# Designing a minibinder for archaeal Rpo7

The target is the archaeal DNA-directed RNA polymerase subunit Rpo7.

Target sequence: MYKVVTKEDTIRIPAEYMRKGQSLDQHIDRLSMSAFEGRFDDQNRFILVTNNHKTIGRGRIIHGDGAIYQRVQFDAVLFCMDDYEVVEGAVSEINEFGAFVRIGPMEALLHKSQIMEDTVEANIGKGMIEGRKTGKQIGVGSFVRARIVSLSPDTSDPRRSKIGLTSKQPGLGCPEWKRIDKNNEGSD

Starting binder sequence: MKEELRKRAKKIGEKYGADEEVREKLVERAFEKFKGFEENEKNIKKALEFMEEKLNPGEYYEKN

All structures and outcomes here are computed, not measured by experiment.

## Trial 1: Y16D + R29K + E32P + K54M

Do these mutations reduce binding to the target?

Result: Yes, predicted binding falls. Binder M54 still packs on target V49 but loses the lysine's salt bridge to target E37. Binder K29 keeps its own bridge to E37 but gives up packing on target M33 and V49. Proline, which tends to disrupt helices, loses position 32's contact with M33, while binder D16 settles against target Y2. The pose shifts, and no single mutation can be blamed.

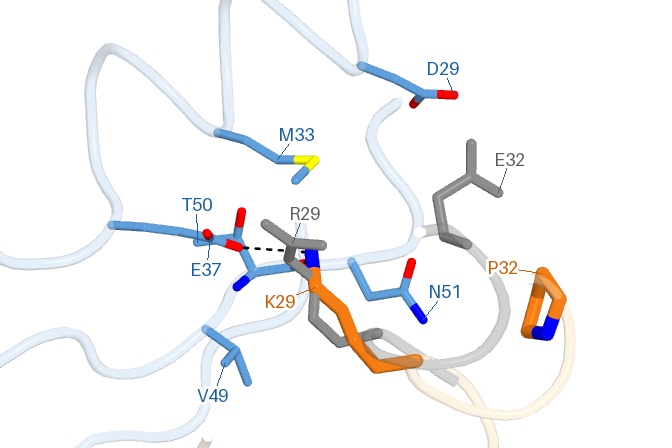
R29K and E32P near target M33, E37 and V49, with old side chains gray, new ones orange and target residues blue. Each close-up shows one of several predicted models, with close polar atoms joined by dashes; the text counts only contacts that most of the models share.

## Trial 2: Y61L

Does Y61L affect how the binder binds?

Result: It doesn't appear to; predicted binding is about the same. The loop tyrosine rests on target R159 and leucine makes no steady contact, so that packing seems dispensable.

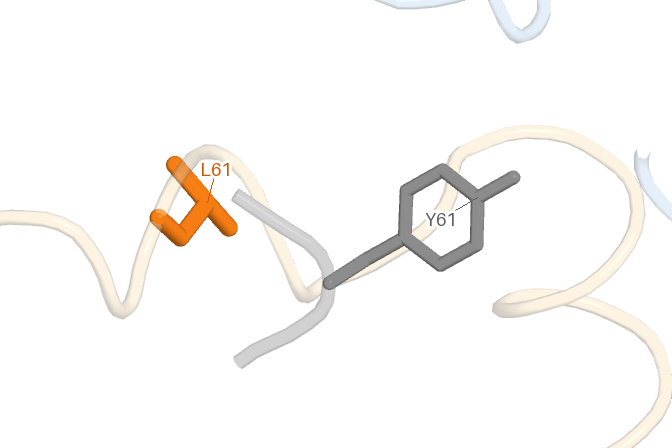
Y61L, with the old binder laid onto the new pose.

## Trial 3: K54Q

Would skipping K54Q mean missing a better binder?

Result: No, predicted binding declines. In helix 3, binder K54 pairs with target E37 and packs on target V49. Neutral glutamine cannot form a salt bridge, which probably explains the loss, though the variant has no reliable pose to inspect.

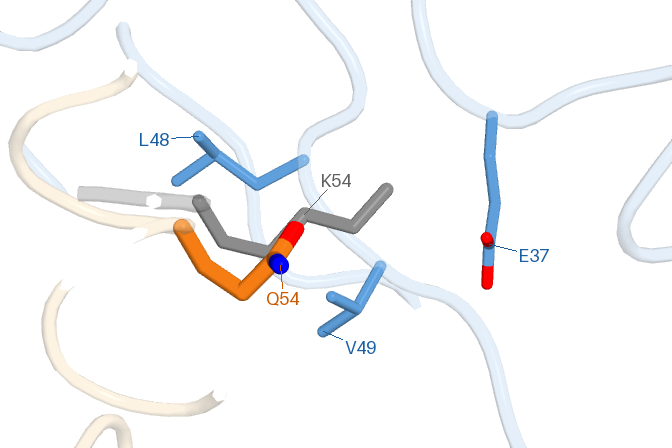
K54Q near target E37, L48 and V49.

## Trial 4: A18I

Does A18I cost anything in binding?

Result: No, predicted binding improves. The loop alanine has no steady contact, whereas the larger isoleucine reaches target Y2. This hydrophobic packing apparently outweighs the loss of a backbone hydrogen bond between binder L55 and Y2. A18I is carried forward.

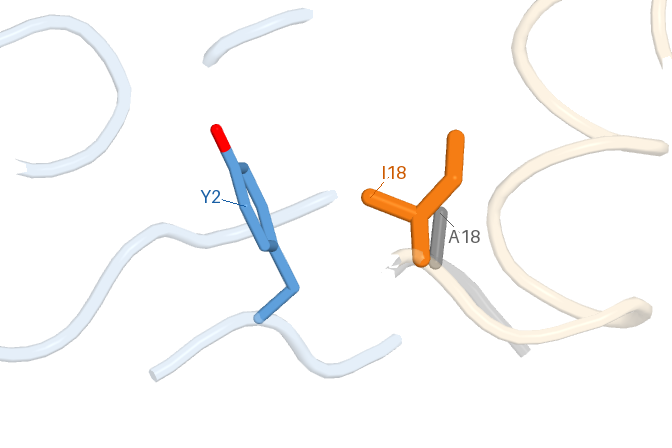
A18I beside target Y2.

## Trial 5: L26F + R29E + K54R + E59D

Is binding better after these mutations, or not?

Result: Not better; it is predicted to be far worse, with no dependable pose. R29E puts a negative charge where arginine paired with target E37, so repulsion is a plausible cause. L26F adds bulk where leucine packed on target V49, K54R keeps its charge, and E59D alters a residue that only grazed target R102. Their effects cannot be separated.

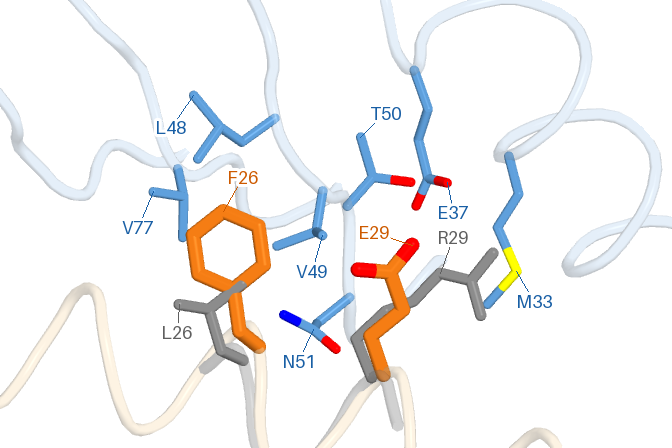
R29E and L26F near target M33, E37 and V49, with the variant laid onto the earlier pose.

## Trial 6: I18E + K54A

Does this pair reduce binding?

Result: Yes, predicted binding drops sharply, and the binder cannot be placed with confidence. Charged glutamate replaces the isoleucine on target Y2, and alanine lacks the charge and reach that served target E37 and V49. Trials 3 and 4 suggest that both changes hurt.

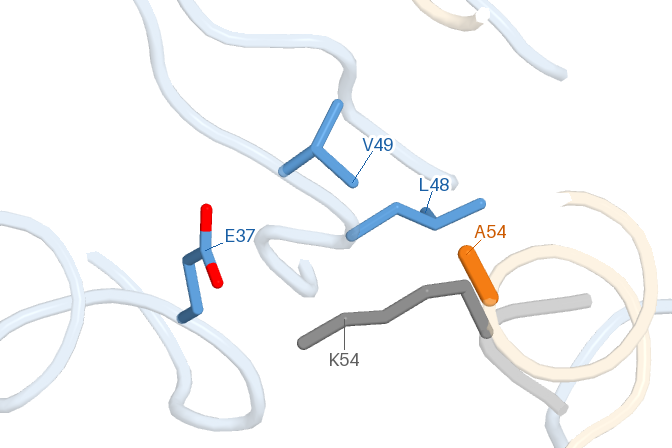
K54A near target E37, L48 and V49.

## Trial 7: E32Y + N56S

Do these mutations affect binding?

Result: They seem to; predicted binding improves. In helix 2, binder E32 packs on target M33 but sits near the like charge of target D29. Tyrosine removes that repulsion and packs on both. Binder S56 loses the asparagine's hydrogen bond to target R102, so E32Y is the likelier source of the gain, though it is not tested alone. Both are carried forward.

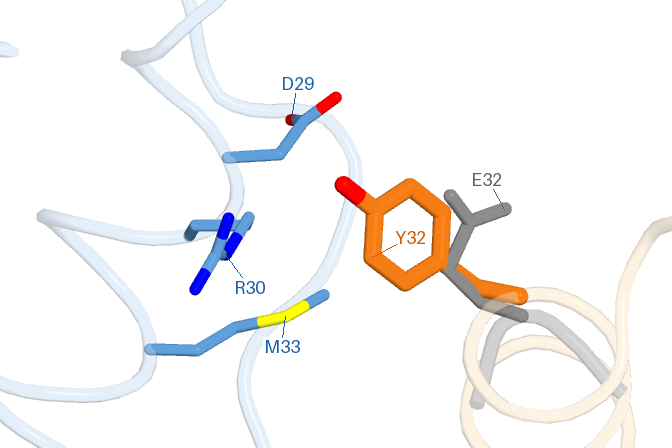
E32Y near target D29, R30 and M33.

## Trial 8: L5I + K63D

Would skipping this pair mean missing a better binder?

Result: No, it is predicted to bind about the same. Binder position 5 has no steady contact either way. K63D removes salt bridges to target E93 and E107, which may matter little or be offset by new packing of binder P57 on target R102 and M106.

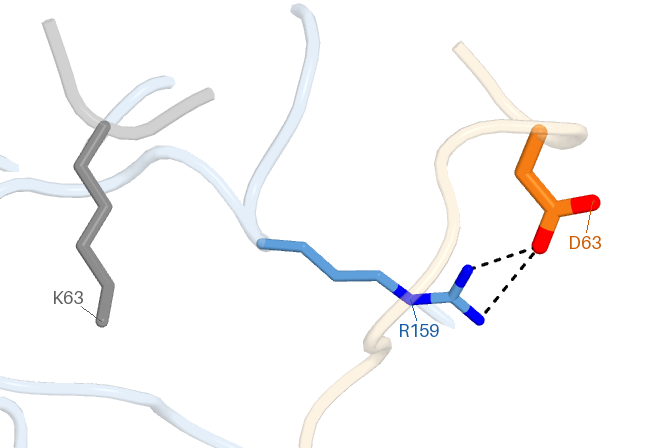
K63D near target R159, with the old binder laid onto the new pose.

## Trial 9: F31A + E39D

Does this pair cost anything in binding?

Result: No cost; predicted binding holds. Neither position steadily touches the target before or after, which likely explains why even losing a large ring is tolerated.

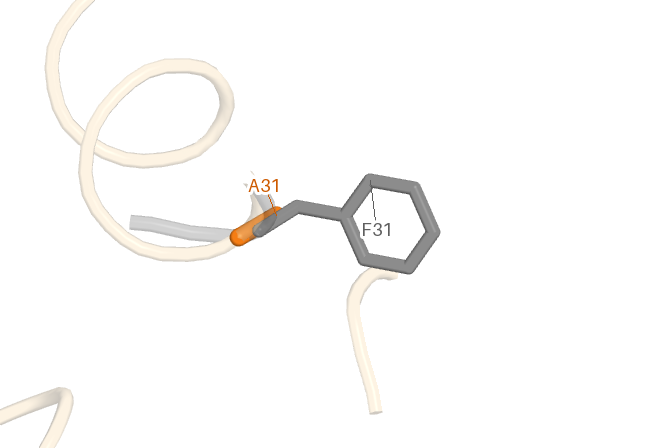
F31A, with no target residue close enough to draw.

## Trial 10: E39D

Is binding better after E39D alone, or not?

Result: Not better; the prediction is essentially unchanged. This loop residue keeps its charge and stays off the interface.

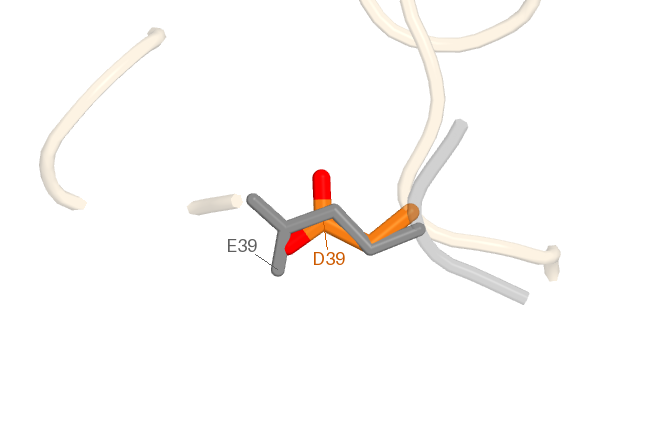
E39D, with no target residue close enough to draw.

## Trial 11: Y32L + K63N

Do these mutations reduce binding?

Result: Yes, predicted binding weakens. Binder L32 still packs on target D29 and M33, while binder N63 loses the bridges to target E93 and E107. Since losing those bridges is tolerated in trial 8, suspicion falls on Y32L. Leucine may cover the target helix less well than a broad ring, but the contacts alone do not show this.

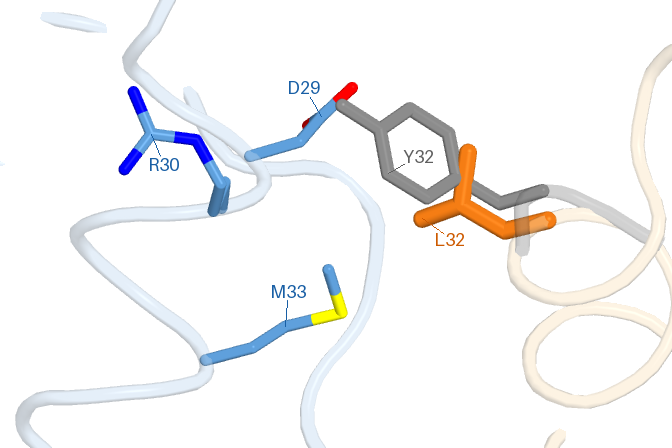
Y32L near target D29, R30 and M33.

## Trial 12: E21I + P57E

Does this pair affect binding?

Result: It seems to; predicted binding weakens. Binder I21 only brushes target V4, where glutamate packed. Binder E57 keeps the proline's contact with target R159 but loses target P105. Binder K25 and L26 also lose packing on target D75 and V49, respectively, and new backbone hydrogen bonds from binder G58 apparently fail to compensate. Either mutation could be responsible.

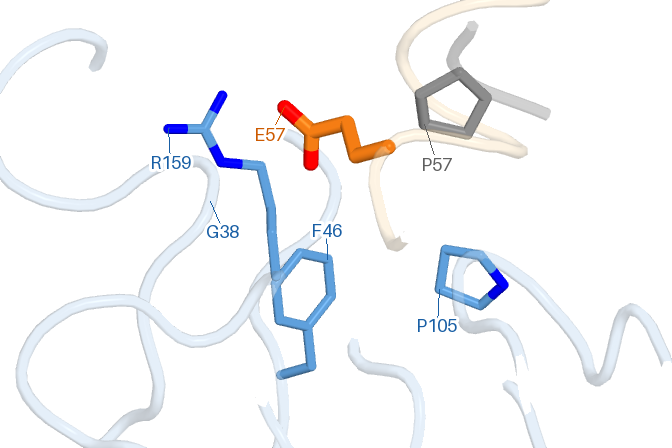
P57E near target G38, F46, P105 and R159.

## Trial 13: F31A + Y60E

Would skipping this pair mean missing a better binder?

Result: No, predicted binding stays about level. Binder position 31 again makes no steady contact. Y60E removes loop packing on target R159, which seems expendable, as in trial 2.

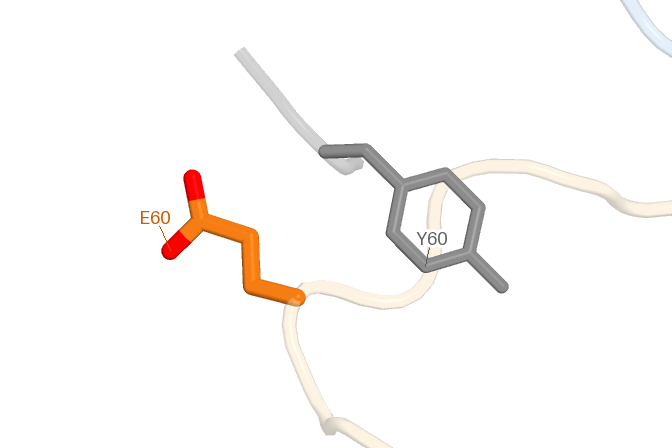
Y60E, with the old binder laid onto the new pose.

## Trial 14: L5I + M51I

Do these mutations cost anything in binding?

Result: No, binding is expected to hold. Both swap one hydrophobic side chain for another at helical positions with no steady target contact.

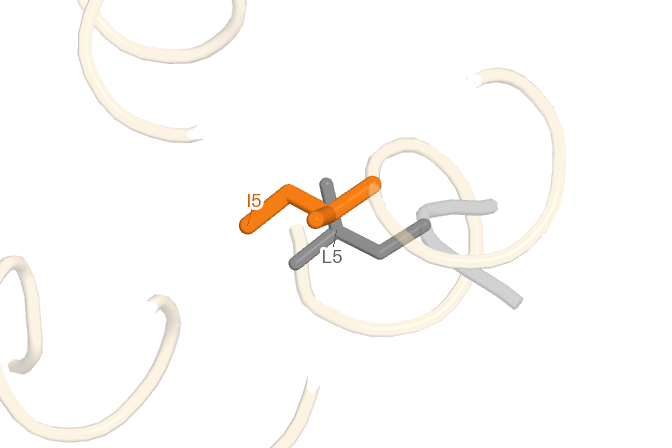
L5I, with no target residue close enough to draw.

## Trial 15: N40T + E49Q + E52V + Y60E

Is binding better after these mutations, or not?

Result: Better, the prediction says. Yet none of the new side chains steadily touches the target, and Y60E gives up target R159. Elsewhere, binder V22 gains packing on target K3, and binder K54 on target L48, but the same gains bring no benefit in trial 10. The contacts therefore leave this improvement unexplained. All four mutations join the best design so far.

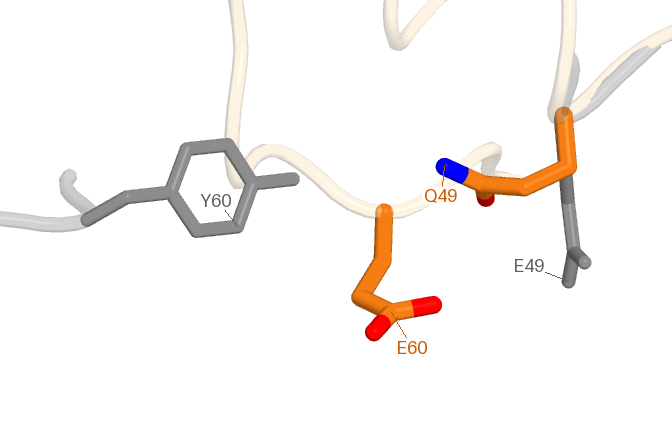
Y60E and E49Q, with the old binder laid onto the new pose.

## The final design

The best design overall carries A18I + E32Y + N40T + E49Q + E52V + N56S + Y60E. It has a confidently modelled interface and is predicted to bind far better than the start.

Final binder sequence: MKEELRKRAKKIGEKYGIDEEVREKLVERAFYKFKGFEETEKNIKKALQFMVEKLSPGEEYEKN

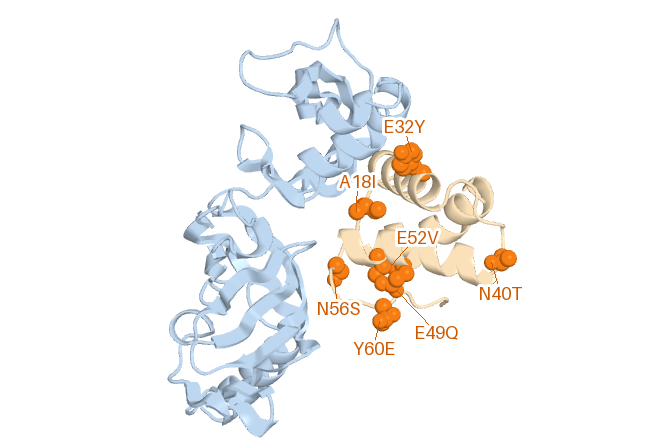
The final complex, with the target pale blue, the binder pale orange and side chains that differ from the start as orange spheres.

## What this target wants

The predictions favor positive side chains at binder positions 29 and 54, where arginine and lysine pair with target E37 and pack on target V49. They also favor hydrophobic bulk at position 18 against target Y2 and, less certainly, tyrosine at 32 over target D29 and M33.

Other binder residues support the modelled interface but are never changed alone. V22 and L55 pack on target Y2, E21 on target V4, L26 on target V49, and P57 on target R102 and P105. Binder K25 forms a salt bridge with target D75 and packs on target V4 and V77.

The predictions argue against a neutral residue at binder position 54 and, on evidence from combined mutations, against acids at 18, 29 or 32, proline or leucine at 32, and E21I + P57E. Binder positions 5, 31, 39, 51, 60, 61 and 63 appear tolerant of the substitutions tried.